Target, a ferredoxin from Actinomycetes: MKVTVDQDKCVSSGQCVLNASEVFDQRDEDGVVVLLESEPGPDQIDNARRAAAACPALAIEIQD

Starting antibody Fv, heavy and light variable domains: VH: QVQLVQSGAEVKKPGSSVKVSCKASGYTFTYHNINWVRQAPGQGLEWMGWISPYTGTTYYNPKFKGRVTITADKSTSTAYMELSSLRSEDTAVYYCARQGYDNALDYWGQGTTVTVSS VL: DIVMTQSPDSLAVSLGERATINCRSSQSSLSSTSYLYLEWYQQKPGQPPKLLIYKVSNRASGVPDRFSGSGSGTDFTLTISSLQAEDVAVYYCFHQYNGLATFGGGTKVEIK

Predicted structure:
Amino acid sequence: MKVTVDQDKCVSSGQCVLNASEVFDQRDEDGVVVLLESEPGPDQIDNARRAAAACPALAIEIQD
Amino acid sequence: QVQLVQSGAEVKKPGSSVKVSCKASGYTFTYHNINWVRQAPGQGLEWMGWISPYTGTTYYNPKFKGRVTITADKSTSTAYMELSSLRSEDTAVYYCARQGYDNALDYWGQGTTVTVSS
Amino acid sequence: DIVMTQSPDSLAVSLGERATINCRSSQSSLSSTSYLYLEWYQQKPGQPPKLLIYKVSNRASGVPDRFSGSGSGTDFTLTISSLQAEDVAVYYCFHQYNGLATFGGGTKVEIK
Repeated sequence: MKVTVDQDKCVSSGQCVLNASEVFDQRDEDGVVVLLESEPGPDQIDNARRAAAACPALAIEIQD
Repeated sequence: QVQLVQSGAEVKKPGSSVKVSCKASGYTFTYHNINWVRQAPGQGLEWMGWISPYTGTTYYNPKFKGRVTITADKSTSTAYMELSSLRSEDTAVYYCARQGYDNALDYWGQGTTVTVSS
Repeated sequence: DIVMTQSPDSLAVSLGERATINCRSSQSSLSSTSYLYLEWYQQKPGQPPKLLIYKVSNRASGVPDRFSGSGSGTDFTLTISSLQAEDVAVYYCFHQYNGLATFGGGTKVEIK
């Protein structure tokens, strides 16, 4: 699995960090999503998929 | 102004199902998860699950073992929670709550009392 | 699965005195630099809960500055620096992690 983020689409909702706090973080100054791990391990796959699926601005893309 | 208005009180028999509605207004419905929380008489709060109305994605408290189903209708800005195979222990007030931009539950519905009795 | 344990179950505090409520997580879910989704809710009889504190220490809009939150790791505290009559309520901590969420058992605050 490869994960990418489009920070320009991010509405700073925090949903991605909430669902996958080991894969995503937020910038301190504006809350915009930051990718911590572009190739998450097996234990984080479900969390990363849920983060992408729940994102209101579709700022997260998953490639299998 | 953000508002969540829930359906009215229900009296149910054991083994049946209940479906509670939560109509949202005053914000973009698809931008915020709706959480469901219940409270049995004299007891604390219990989180049941959430839905992303944008995608229909749900996530549930495993404690309910698939008895809870959360749905949303974007066209009416309404979320639903259905609890099946009701038991007397499911007697509670059921709340919907909006998940705000900081992920906190910032607005709550008025609550729906569900009474399960034979 | 994360369990949130609140203490005490109830407390009685004189008007104008400090009330302290504790919440402990069964798991140090955020020893990293990630955000901590730990919240405090106030519930008065016959009303839905009301958000007081989010992300450990941030007051929600309209919440008086006598309410403060603190903590890290597994131990979190809600403090009411000078208890007022309108603060009689049950207080709940709430923790969110990887899509799951858990309330503490609640702490009833009364005037002594």

The site spans two helical stretches of the target, one carrying Q15, V17, L18 and N19 and the other N47, R50, A53 and A54. Beside them lie the strand residues D25 and Q26 and several loops, which include V11 to G14, A20 to E22, D28 and P56. In the starting design, heavy CDR-H2 covers target R50, A53 and A54, while heavy N33 and N103 hydrogen-bond to target Q15. Heavy N103 and light Y37, Q96, N98 and G99 gather around target L18. Residues are numbered sequentially along each chain, not by an antibody numbering scheme. All structures and binding effects described here are computed, and none has been measured.

The starting design serves as the initial lead. Against it, light Y35->S leaves computed binding essentially unchanged. The tyrosine, in CDR-L1, rests against target Q26, whereas the much shorter serine makes no steady contact with the target. Since removing the ring has no evident cost, this contact probably contributes little. The mutation is not carried forward.

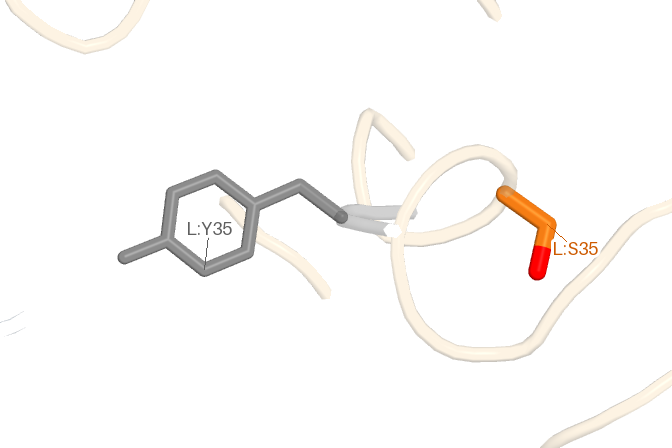
Light Y35->S, with the old binder laid onto the new pose and the old side chain in gray and the new in orange; target residues, blue in these close-ups, are too distant to be drawn here. These views use one predicted model apiece and draw its polar contacts as dashes; the text follows the consensus of the predictions, so the two can differ.

The candidate heavy T57->W + light Q96->W ranks lower than the current lead. Heavy T57, in CDR-H2, lies against target A53 and hydrogen-bonds to its backbone, and light Q96, in CDR-L3, lies against target L18. With both replaced by tryptophan, the complex cannot be modelled with confidence, so the new contacts are unknown. One or both indole rings may fit poorly, but the effect cannot be assigned to either mutation, and both are dropped.

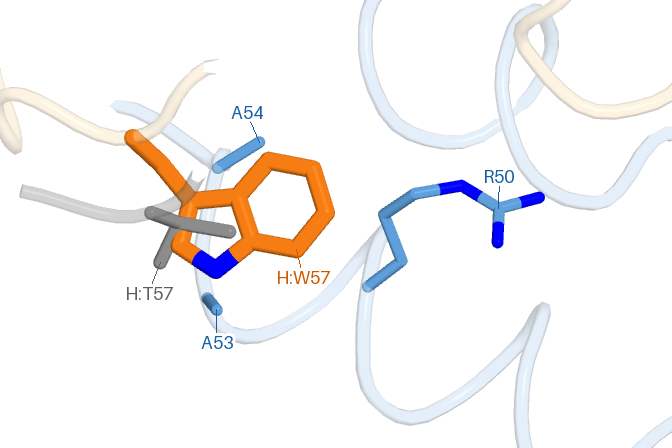
Heavy T57->W, shown with target R50, A53 and A54.

Heavy N103->G has no clear effect on predicted affinity. This CDR-H3 asparagine hydrogen-bonds to target Q15 and to the backbone of target G14, and it contacts G14 and L18. Glycine gives up the hydrogen bonds and only grazes L18, while light N98 gains a contact with target N19. Exposed polar groups can bond with water about as well as with a partner protein, which may be why the loss matters so little. The lead keeps N103.

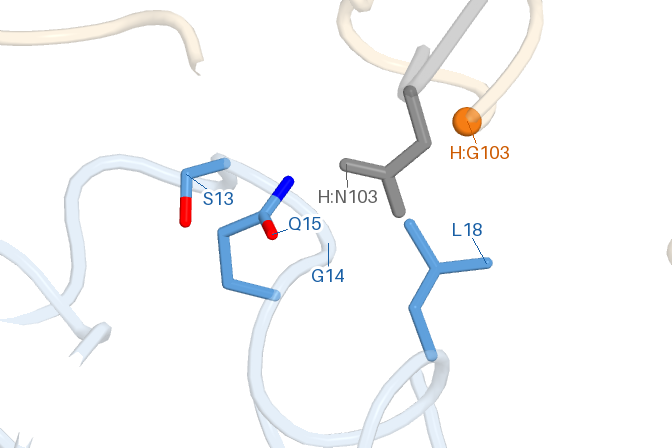
Heavy N103->G, shown with target S13, G14, Q15 and L18.

With heavy Y54->G, computed binding goes up. The tyrosine in CDR-H2 leans on target P56 and L58, and the glycine has no persistent contact at all, so the contacts alone do not explain the gain. The ring may crowd this edge of the site, or glycine may let the loop adopt a more comfortable backbone conformation. This candidate becomes the current lead.

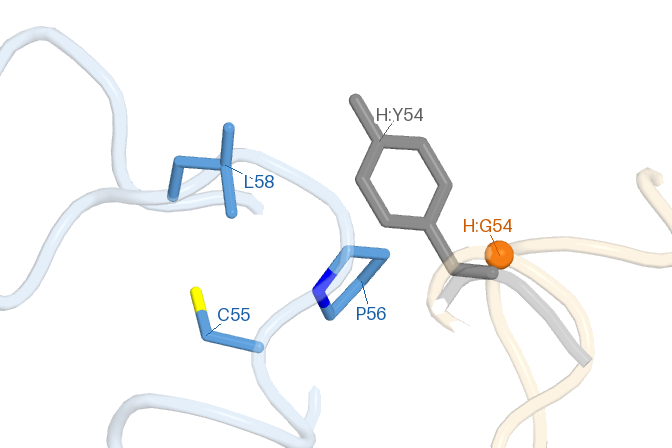
Heavy Y54->G, shown with target C55, P56 and L58.

Heavy Q99->N + light Y37->L is expected to enhance affinity relative to that lead. Heavy position 99, in CDR-H3, only brushes target L18 as either glutamine or asparagine. Light Y37, in CDR-L1, contacts target V17 in the lead, and the leucine that replaces it sits against L18. Heavy T55 also gains contact with target A54, and heavy N103 loses its contact with L18. An aliphatic side chain is a plausible match for the nonpolar V17 and L18 patch, but the two mutations are not tested separately and neither can take the credit alone. Both are carried forward in the new lead.

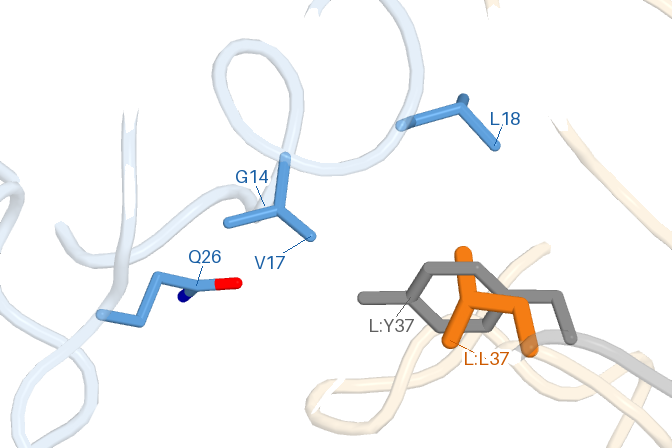
Light Y37->L, shown with target G14, V17, L18 and Q26.

The modelled interaction gets weaker with heavy S52->T. The serine, in CDR-H2, sits against target A54 and hydrogen-bonds to its backbone. Threonine still touches A54, but its hydrogen bond goes to target Q15 instead. Heavy W50 loses its packing on A54 and heavy T57 its packing on target A53, although heavy Y31 gains a contact with target P56. The added methyl group appears to disturb the close fit of CDR-H2 against the two alanines, and the serine is retained.

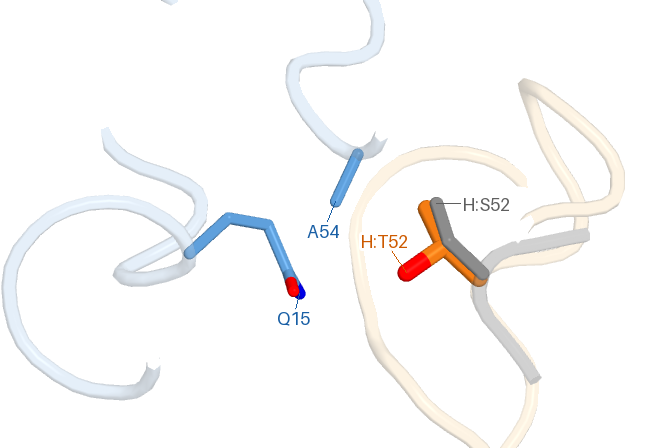
Heavy S52->T, shown with target Q15 and A54.

Light Y35->W ranks level with the current lead. The tyrosine now contacts target V17 and Q26. Tryptophan keeps those contacts and adds hydrogen bonds to the backbone of Q26 and to target D28, while heavy W50 picks up a contact with target L18. These additions bring no computed benefit. Together with the serine result, this suggests that light position 35 tolerates very different sizes and has little influence on the ranking. The tyrosine stays.

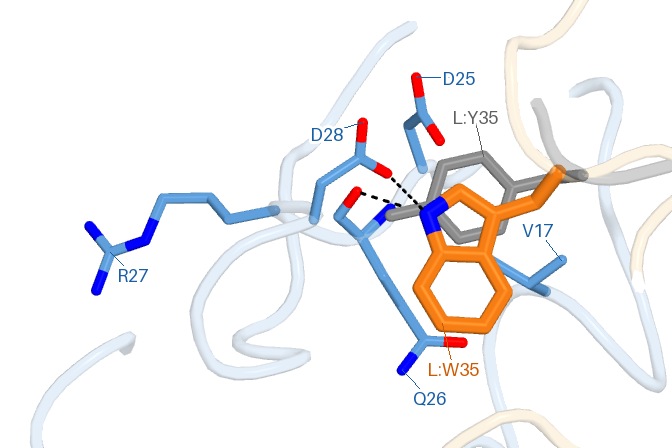
Light Y35->W, shown with target V17, D25, Q26, R27 and D28.

For heavy Y101->R, predicted binding holds steady. The CDR-H3 tyrosine is at the margin of target S12, and arginine makes only glancing contact with target S12, Q26 and D30. Elsewhere, heavy W50 reaches target L18 and heavy N103 forms a hydrogen bond to Q26. A positive charge could suit this acidic target, but the arginine forms no steady salt bridge with D30, which may explain the lack of gain. It is not adopted.

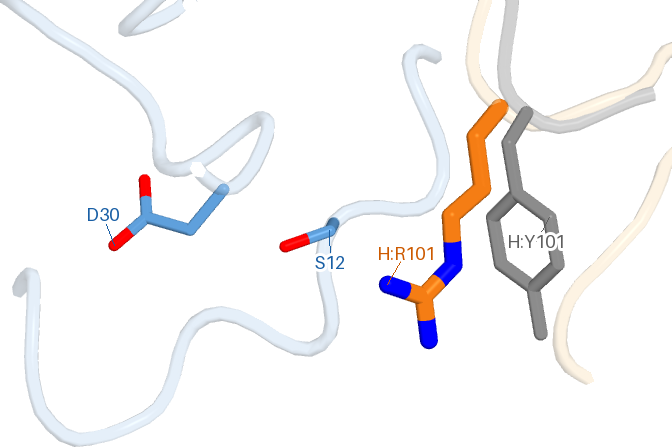
Heavy Y101->R, shown with target S12 and D30.

Heavy S52->D + heavy T57->S is computed to be strongly unfavorable. In the lead, heavy S52 and T57 hydrogen-bond to the backbone of target A54 and A53, respectively, and both pack against this alanine pair. The candidate yields no reliable model of the complex. An aspartate would be costly to bury and, when charged, cannot donate a hydrogen bond to a backbone carbonyl, while serine at 57 lacks the methyl group of threonine. Either could contribute, although the result with heavy S52->T already marks position 52 as sensitive. The lead is unchanged.

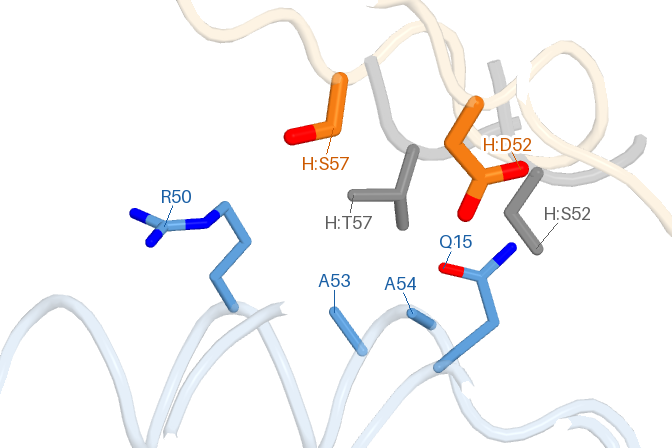
Heavy S52->D + heavy T57->S, shown with target Q15, R50, A53 and A54.

Light L36->K ranks higher than the current lead. The leucine in CDR-L1 has no stable contact with the target, whereas lysine forms a salt bridge with target D25. The surrounding interface also adjusts: heavy N99 and N103 pack on target L18, and N103 hydrogen-bonds to target Q26. In exchange, heavy N103 leaves target G14, light Y35 leaves target V17, and light N98 loses its backbone hydrogen bond with L18. The likeliest source of the gain is that an unengaged nonpolar residue has become a charge partner for the aspartate. This candidate takes over as the lead.

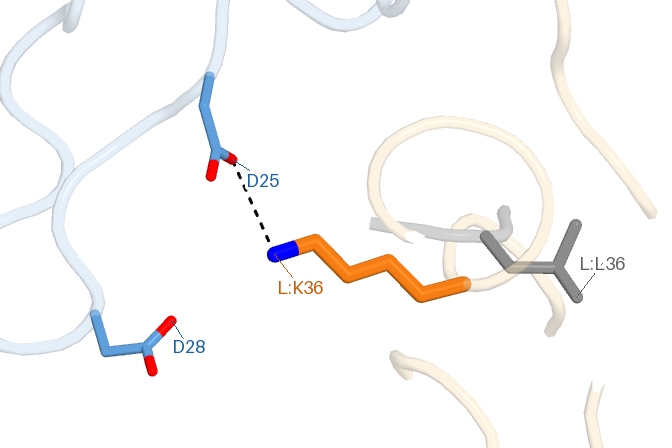
Light L36->K, shown with target D25 and D28.

Heavy N33->L is computed to be neutral. The CDR-H1 asparagine hydrogen-bonds to target Q15, and the similarly sized leucine packs against that residue instead. Heavy W50 gains contact with target L18 as heavy N99 and N103 lose it, and new hydrogen bonds link the heavy Y101 backbone to target Q26 and heavy N103 to the target G14 backbone. These exchanges seem to balance, so the hydrogen bond from position 33 looks replaceable. The lead keeps its asparagine.

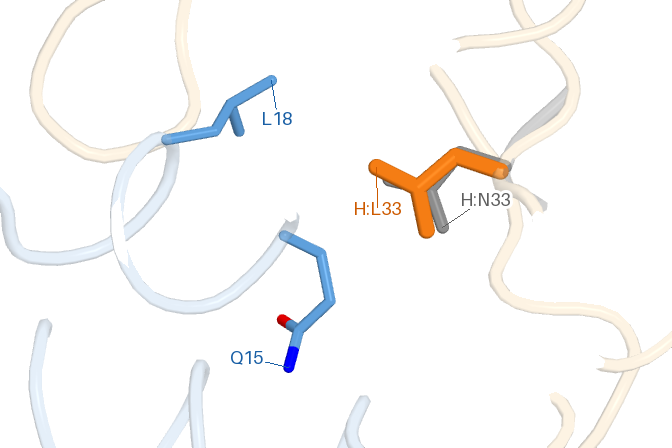
Heavy N33->L, shown with target Q15 and L18.

Computed binding goes neither up nor down with heavy T57->Y + heavy D102->Y. Tyrosine 57 gives up the threonine's hydrogen bond to the target A53 backbone and spreads across target R50, A53 and A54. Heavy W50 loses R50, and heavy T55 loses both its hydrogen bond and its packing with A53. In CDR-H3, heavy D102 has no steady contact, but its replacement packs on target Q26 and D28 and hydrogen-bonds to the backbone of target R27 and D28. Heavy W50 also gains target L18, and heavy N103 returns to target G14. The many new contacts give no net advantage, and neither mutation is kept.

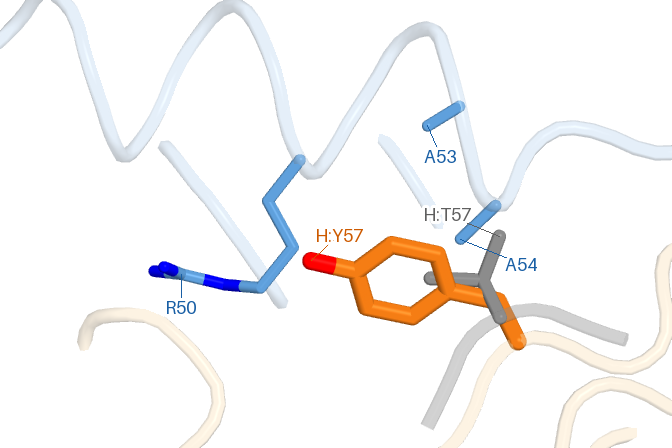
Heavy T57->Y, shown with target R50, A53 and A54.

Heavy Y31->H + heavy T57->Y ranks about the same as the current lead. At heavy position 31, in CDR-H1, histidine contacts target V11 just as tyrosine does, so either ring appears adequate. Tyrosine 57 again covers target R50, A53 and A54 without the threonine's hydrogen bond, and again heavy W50 parts from R50 and heavy T55 from A53. The pair is not carried forward.

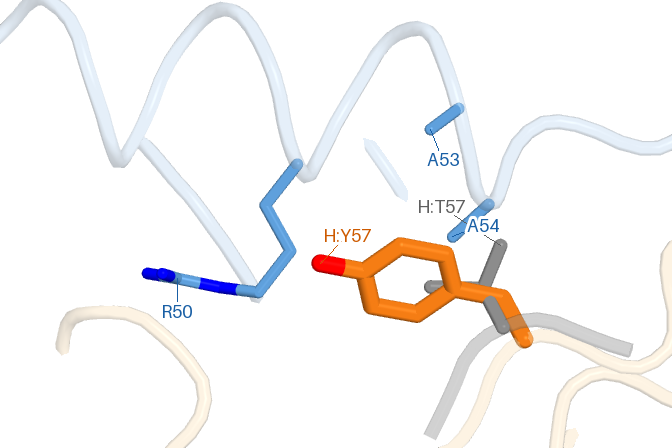
Heavy T57->Y, shown with target R50, A53 and A54.

On its own, heavy T57->Y is not expected to alter affinity appreciably. The same exchange recurs: the ring packs on target R50, A53 and A54, at the expense of the threonine's hydrogen bond and of the heavy W50 contact with R50 and the heavy T55 contacts with A53. The tyrosine seems to take over surface that its neighbors already cover. This result implies that heavy D102->Y and Y31->H are also close to neutral, and it shows that position 57 can accommodate an aromatic ring. The threonine remains.

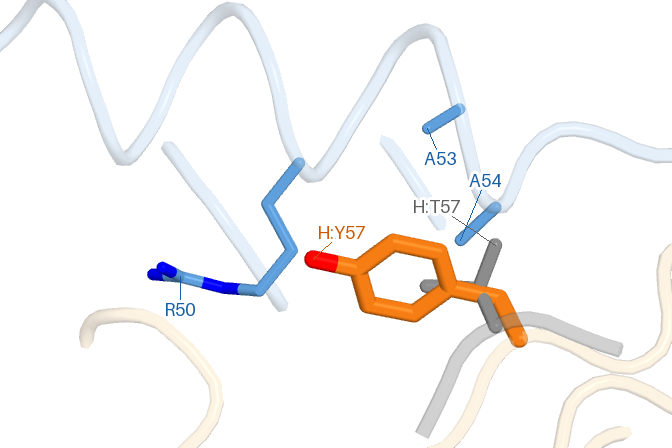
Heavy T57->Y, shown with target R50, A53 and A54.

Heavy T55->L is expected to reduce affinity. The CDR-H2 threonine hydrogen-bonds to the target A53 backbone and packs on A53 and A54. Leucine cannot make that bond, and it contacts A53 and target L58 instead. Across the interface, light K36 loses its salt bridge with target D25, and light T33 loses its packing on D25 and its hydrogen bond to the target S21 backbone, although light N98 regains its backbone bond with target L18. The heavy T55 hydrogen bond also disappears with heavy T57->Y at no net cost, so its loss may not be the whole explanation. The larger side chain may shift the Fv enough to loosen CDR-L1. The mutation is discarded.

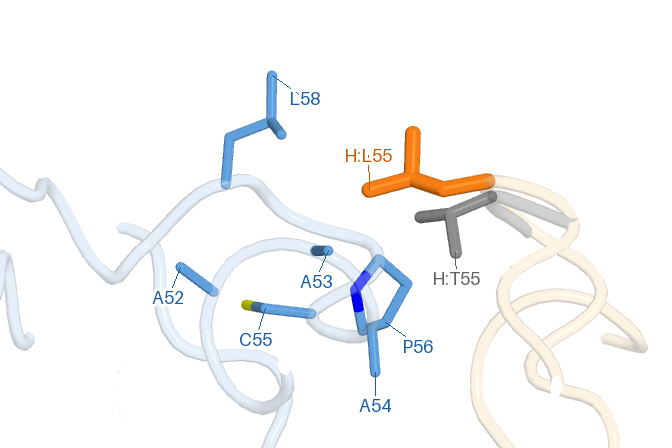
Heavy T55->L, shown with target A52, A53, A54, C55, P56 and L58.

The best design overall carries heavy Y54->G + heavy Q99->N + light L36->K + light Y37->L. It ranks far higher than the starting design, and its interface is predicted with moderate confidence.

Final sequences: VH: QVQLVQSGAEVKKPGSSVKVSCKASGYTFTYHNINWVRQAPGQGLEWMGWISPGTGTTYYNPKFKGRVTITADKSTSTAYMELSSLRSEDTAVYYCARNGYDNALDYWGQGTTVTVSS VL: DIVMTQSPDSLAVSLGERATINCRSSQSSLSSTSYKLLEWYQQKPGQPPKLLIYKVSNRASGVPDRFSGSGSGTDFTLTISSLQAEDVAVYYCFHQYNGLATFGGGTKVEIK

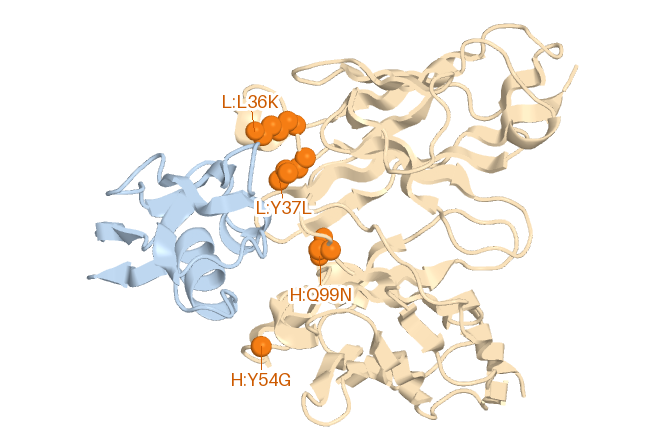
The whole final complex, with the target in pale blue, the binder in pale orange and the side chains that differ from the start as orange spheres.

For this target, the predictions favor a binder that fits closely over target A53 and A54, surrounds the nonpolar V17 and L18, and offers a positive charge to D25. At the alanines, small hydroxyl side chains at heavy 52, 55 and 57 hydrogen-bond to the target backbone. Serine is preferred at 52 and threonine at 55, while 57 also accepts tyrosine. Glycine is favored over tyrosine at heavy 54. Heavy W50 and Y59 pack on target R50, although neither is varied here.

At the nonpolar patch, the favored combination is leucine at light 37, which rests on target V17 in the final model, with asparagine at heavy 99, which joins heavy N103 and light Q96 and G99 around target L18. Lysine at light 36 supplies the salt bridge to target D25, supported by light S31, T33 and S34, which hydrogen-bond to the target S21 and E22 loop.

The predictions argue against threonine at heavy 52, leucine at heavy 55, and the combinations heavy S52->D + heavy T57->S and heavy T57->W + light Q96->W. The mutations tried at heavy 31, 33, 101, 102 and 103 and at light 35 make little difference, even when they add hydrogen bonds. Preserving the fit of CDR-H2 and the charge pair at target D25 appears to matter more than accumulating contacts.